A hydrophobic helix face bordered by charged side chains poses an awkward problem: a binder has to cover the nonpolar surface while accommodating the arginines, lysines and glutamates around it. That was the site here, on a PadR N-terminal domain-containing transcription regulator from a Micrarchaeota archaeon.

Target sequence: MRKTTKPFKRLKRHLTSENLWLPIMSIIRKDGEAYAYALPDEMERRFGFKCSRVMVYIVLHMLEGQKLIKSAEKGRRKYYRLTKDGSDTLDAAKQYLKMLSSSL

Starting antibody Fv: VH: QVQLVESGGGVVQPGRSLRLSCAASGFTSGLYSDHWVRQAPGKGLEWVAVMYESFGFIDYVDSVKGRFTISRDNSKNTLYLQMNRLRAEDTAVYYCARIVLRLIRIGDRTILASNEVWGQGTTVTVSS VL: DIQMTQSPSSLSASVGDRVTITCRASQGIDNNLGWYQQKPGKAPKRLIYAASYLDSGVPSRFSGSGSGTEFTLTISSVQPEDFVTYYCLQNWDTLGTFGGGTKVEIK

All structures and binding changes described here were computational predictions, not observations. Numbering is sequential along each chain. Antibody residues are marked heavy or light, and unmarked ones belong to the target.

The first variant combined heavy L31D+R109G+T110I. Heavy L31 in CDR-H1 had rested against I58 and H61. In CDR-H3, heavy R109 had formed a salt bridge with E18 while lying against the like-charged R13, and heavy T110 had hydrogen-bonded to E18. Predicted affinity decreased sharply, and the swaps were dropped. No reliable pose emerged, so lost packing and lost bonds to E18 were both plausible causes.

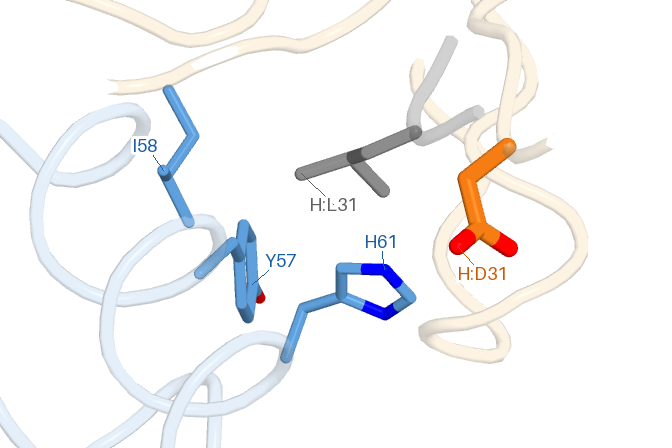
Heavy L31D is shown with the old side chain in gray, the new one in orange, and target Y57, I58 and H61 in blue. Only one of the repeated predictions is pictured each time, with dashes for its possible hydrogen bonds; the discussion ignores those that don't recur across predictions.

Heavy S54V changed a CDR-H2 serine that had a backbone hydrogen bond to K78. This was a poorer predicted binder, so the starting design stayed. Its pose was too uncertain to interpret, although a branched, nonpolar valine may have suited this polar edge badly.

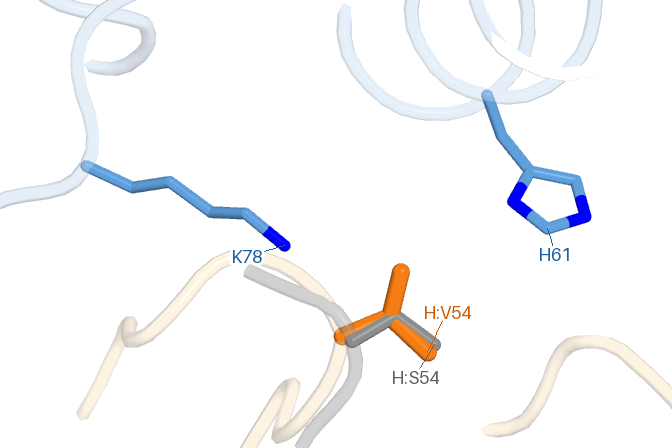
Heavy S54V is shown with target H61 and K78.

Heavy S54K+G56L+R102G replaced the same serine, along with a CDR-H2 glycine that grazed R76 and a CDR-H3 arginine that grazed I58. The modelled interaction got much stronger, and this became the parent sequence. Heavy K54 kept the backbone bond to K78, lay against and hydrogen-bonded to H61, and formed a salt bridge with E64. Heavy L56 leaned on E73 and K78. Heavy G102 remained marginal, while heavy L101 lost V54 and heavy L103 lost M62. The new CDR-H2 contacts offered a likely explanation, but no swap was tested alone.

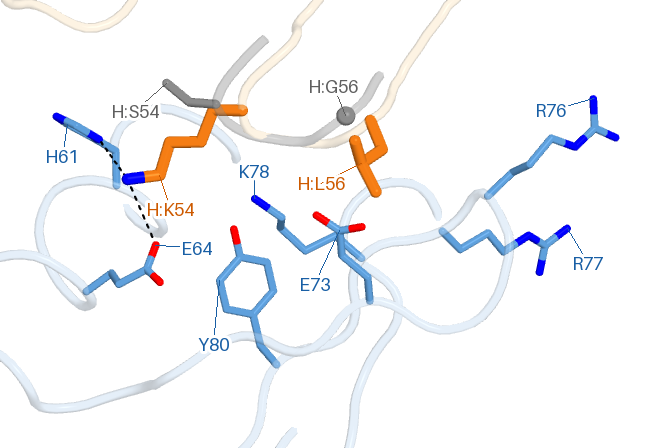
Heavy S54K+G56L is shown among target H61, E64, E73, R76, R77, K78 and Y80.

Next, heavy D108G removed the CDR-H3 carboxylate that paired with R10 and R13. Predicted affinity hardly moved, and the parent sequence was retained. The glycine only brushed H14 and E18. Salt bridges often barely repay the cost of taking charges out of water, which may have been true here.

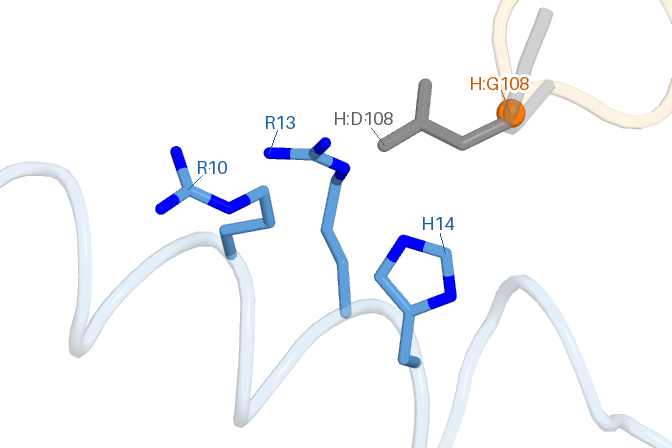
Heavy D108G is shown beside target R10, R13 and H14.

Heavy F55G+L112M was combined with light N32H. Heavy F55 in CDR-H2 had nestled against Y57, L60 and Y80, heavy L112 in CDR-H3 had touched V54, and light N32 in CDR-L1 had just reached S52. The combination was expected to hurt badly and was discarded. Heavy G55 had no lasting contact, and heavy K54 lost H61 and E64. Meanwhile, heavy M112 covered V54, M55 and I58, and light H32 met S52 and M55. Losing the aromatic ring probably outweighed that added packing, though the effects could not be separated.

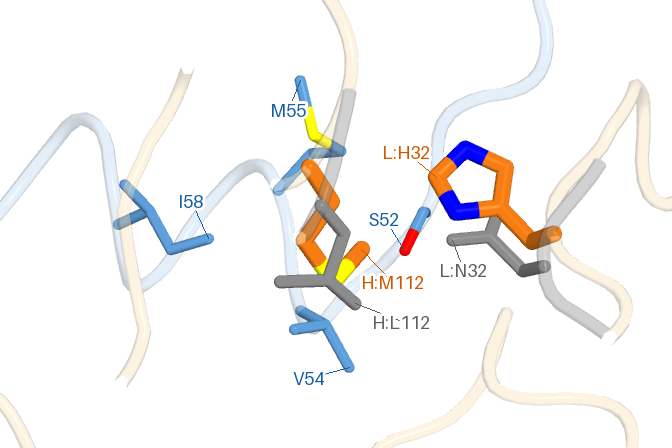
Heavy L112M and light N32H are shown with target S52, V54, M55 and I58.

Heavy L101W enlarged a CDR-H3 residue that sat on I58. The variant was neither a better nor a poorer predicted binder, so leucine stayed. Tryptophan reached both V54 and I58, and packing increased elsewhere too. There was apparently room for the ring, but little to gain from it.

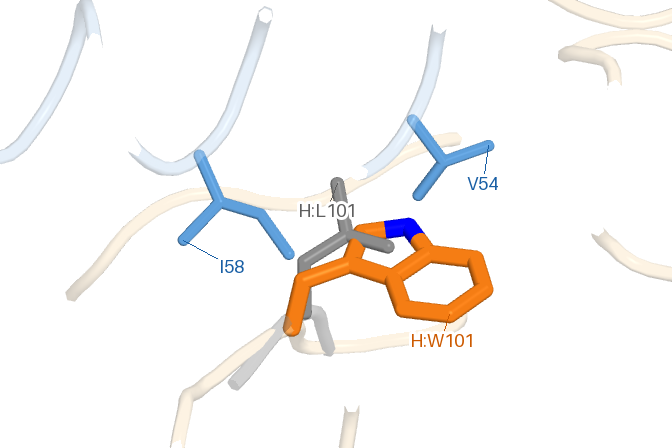
Heavy L101W is shown with target V54 and I58.

Heavy F55D put a carboxylate in place of the ring contacting Y57, L60 and Y80. The modelled interaction got far weaker, and the swap was rejected. Like glycine before it, aspartate found no stable contact, and heavy K54 again lost H61 and E64. This suggested that phenylalanine both covered a hydrophobic patch and held its neighbour in position.

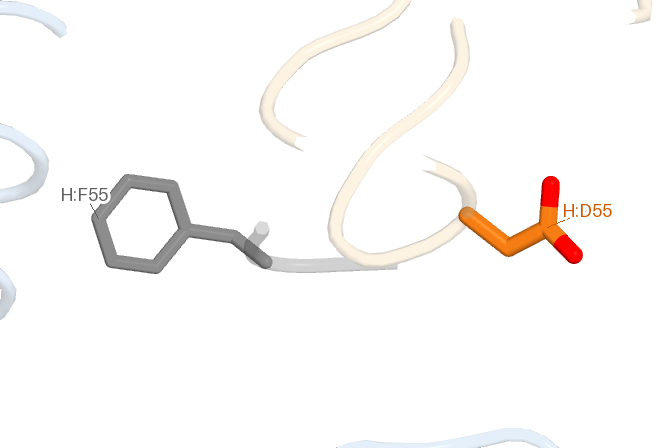
Heavy F55D is shown with the old binder overlaid on the new pose and no target residue near enough to draw.

Another variant joined heavy R109F+L112R to light N91S. Heavy R109 had paired with E18 near R13, heavy L112 had contacted V54, and light N91 in CDR-L3 had skimmed S52 and V54. Predicted affinity stayed about level, and none was kept. Heavy F109 lay against R13, heavy R112 reached V54 and M55, and light S91 remained peripheral. The E18 salt bridge disappeared, as did the bonds from light W92 and light D93 to R53. Relief of the repulsion near R13 may have offset those losses.

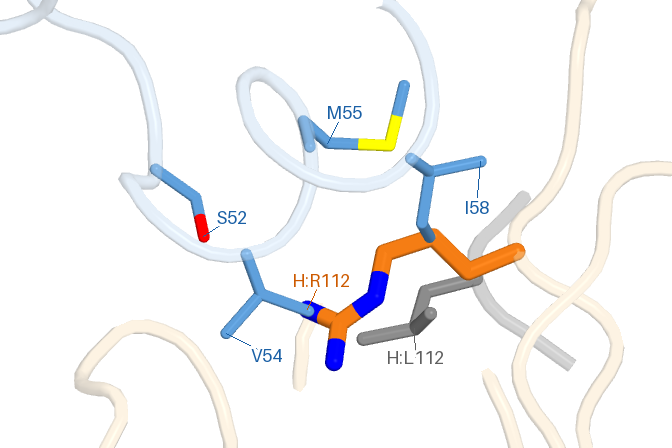
Heavy L112R is shown near target S52, V54, M55 and I58.

In CDR-L3, light T94F replaced a threonine tucked against R53 and Y57. This swap was expected to hurt and was left behind. The ring added contact with V54, but light W92 lost its backbone bond to S52, and heavy K54 lost its polar links to H61 and E64. The extra bulk seemed to shift how both chains sat.

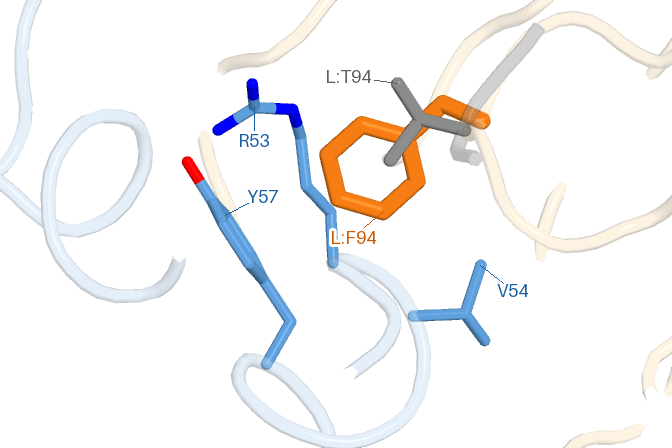
Light T94F is shown with target R53, V54 and Y57.

Heavy L31D was then tried alone, removing the leucine on I58 and H61. The result was a much poorer predicted binder, leaving the parent sequence unchanged. Aspartate touched and hydrogen-bonded to H61 but gave up I58. Heavy K54 lost its own bond to H61, heavy F55 lost L60, and heavy T110 lost a bond to E18. A charge beside the nonpolar I58 was probably costly, and may have contributed in the first variant too.

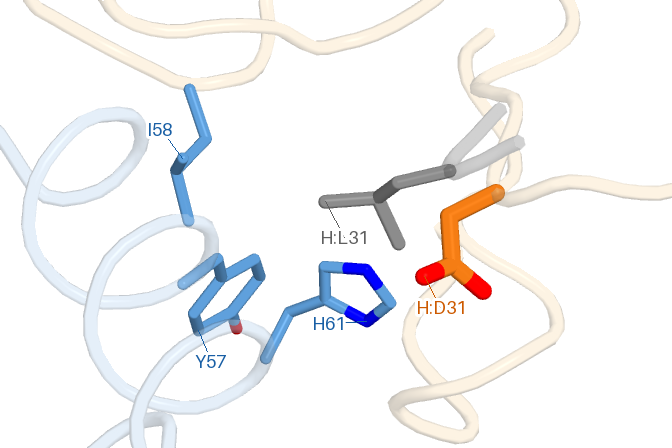
Heavy L31D is shown beside target Y57, I58 and H61.

Heavy D108P+T110N came with light W92Y. The heavy residues had bonded to R10 and R13 and to E18, respectively, while light W92 had lain along K50, C51 and S52, with backbone bonds to S52 and R53. The modelled interaction was about as strong as before, and the set was not adopted. Heavy P108 met H14, and heavy N110 scarcely reached E18 or M55. Light Y92 lost K50 and R53 but kept C51 and S52, adding a hydrogen bond to the C51 backbone. Heavy R109 no longer crowded R13, so compensation was possible.

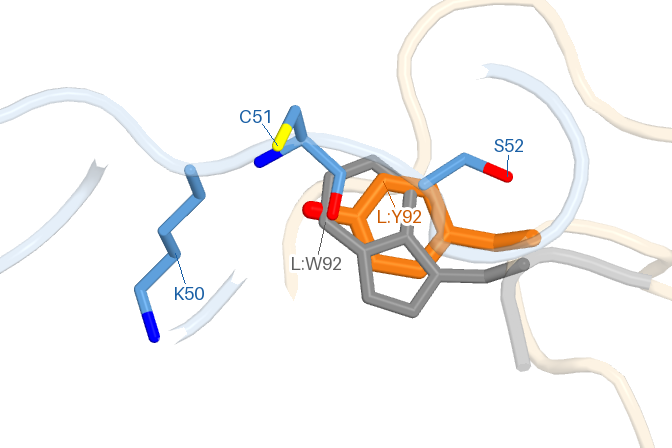
Light W92Y is shown along target K50, C51 and S52.

Light D93E lengthened the CDR-L3 acid paired with R53. It was expected to make little difference, and aspartate stayed. Glutamate formed the same salt bridge, presumably because the flexible arginine could accommodate either length.

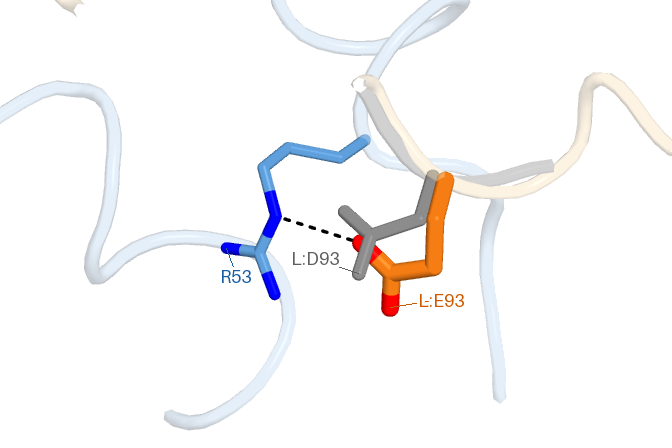
Light D93E is shown with target R53.

Heavy L56P replaced the leucine resting on E73 and K78. Predicted affinity decreased steeply, so leucine was kept. Proline contacted R76, R77 and K78, but heavy K54 lost its bonds to H61 and E64, and light W92 lost its backbone bond to R53. Unlike glycine or leucine, proline locks its backbone angle and lacks an amide hydrogen, so it may have distorted CDR-H2.

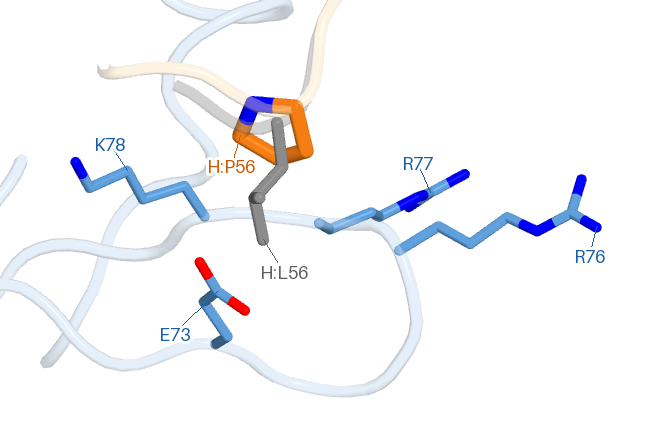
Heavy L56P is shown among target E73, R76, R77 and K78.

Light N32H, now on its own, changed the asparagine that just reached S52. This swap was expected to help, and it entered the parent sequence. Histidine settled against M55, and heavy L56 picked up R77. The ring probably offered methionine a better packing surface than the small amide had. Any such benefit had apparently been masked when it accompanied heavy F55G+L112M.

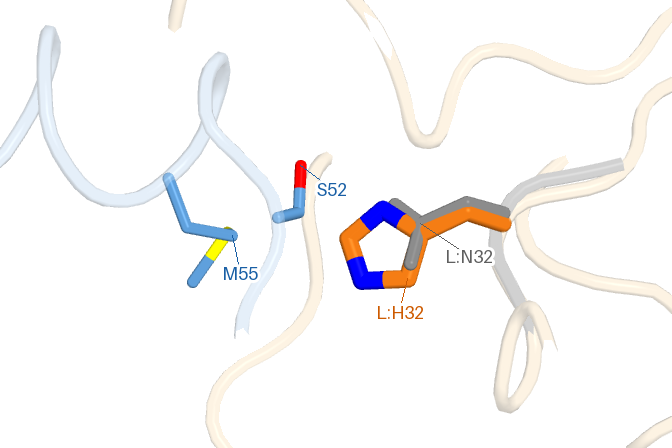
Light N32H is shown with target S52 and M55.

Heavy F57H exchanged the CDR-H2 ring lying against Y37 and Y57 for a smaller, polar one. Predicted affinity increased, and the swap was kept. Histidine preserved both contacts and added a hydrogen bond to Y57. It likely suited tyrosine's dual character as an aromatic surface bearing a hydroxyl.

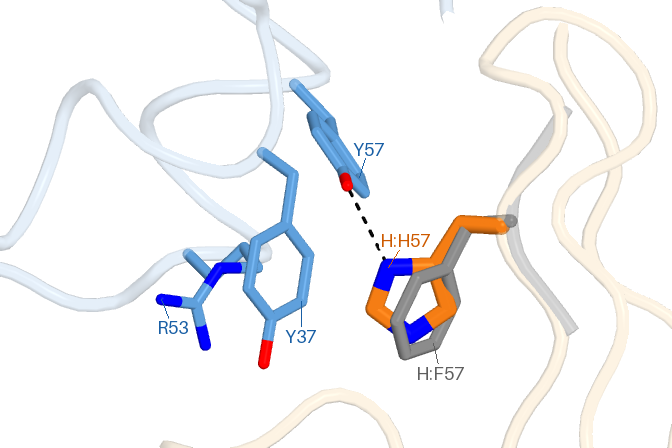
Heavy F57H is shown with target Y37, R53 and Y57.

The best design overall carried heavy S54K+G56L+F57H+R102G and light N32H, and was a far better predicted binder than the start, with a confidently modelled interface.

Final sequence: VH: QVQLVESGGGVVQPGRSLRLSCAASGFTSGLYSDHWVRQAPGKGLEWVAVMYEKFLHIDYVDSVKGRFTISRDNSKNTLYLQMNRLRAEDTAVYYCARIVLGLIRIGDRTILASNEVWGQGTTVTVSS VL: DIQMTQSPSSLSASVGDRVTITCRASQGIDNHLGWYQQKPGKAPKRLIYAASYLDSGVPSRFSGSGSGTEFTLTISSVQPEDFVTYYCLQNWDTLGTFGGGTKVEIK

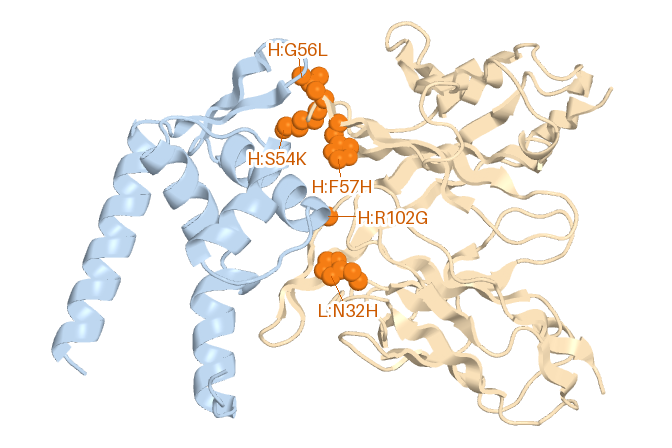
The whole final complex is shown with the target in pale blue, the binder in pale orange, and side chains differing from the start as orange spheres.

Taken together, the predictions favored a hydrophobic core with polar partners at its edges. Heavy 31 suited leucine against I58 and H61, and heavy 55 suited an aromatic ring against Y57, L60 and Y80. Histidine was preferred at heavy 57, beside Y37 and Y57, and at light 32, against M55. Lysine at heavy 54, reaching H61 and E64, and leucine at heavy 56, along E73 and K78, were favored as a set with glycine at heavy 102. The salt bridges from heavy 108 appeared dispensable, either acid served at light 93, and extra bulk at heavy 101 brought no clear gain.

The predictions argued against aspartate at heavy 31, losing the ring at heavy 55, valine at heavy 54, proline at heavy 56 and a bulky ring at light 94. Once heavy K54 was present, every poorer predicted binder lost its hydrogen bond to H61, which made the seating of CDR-H2 worth checking even after a distant swap.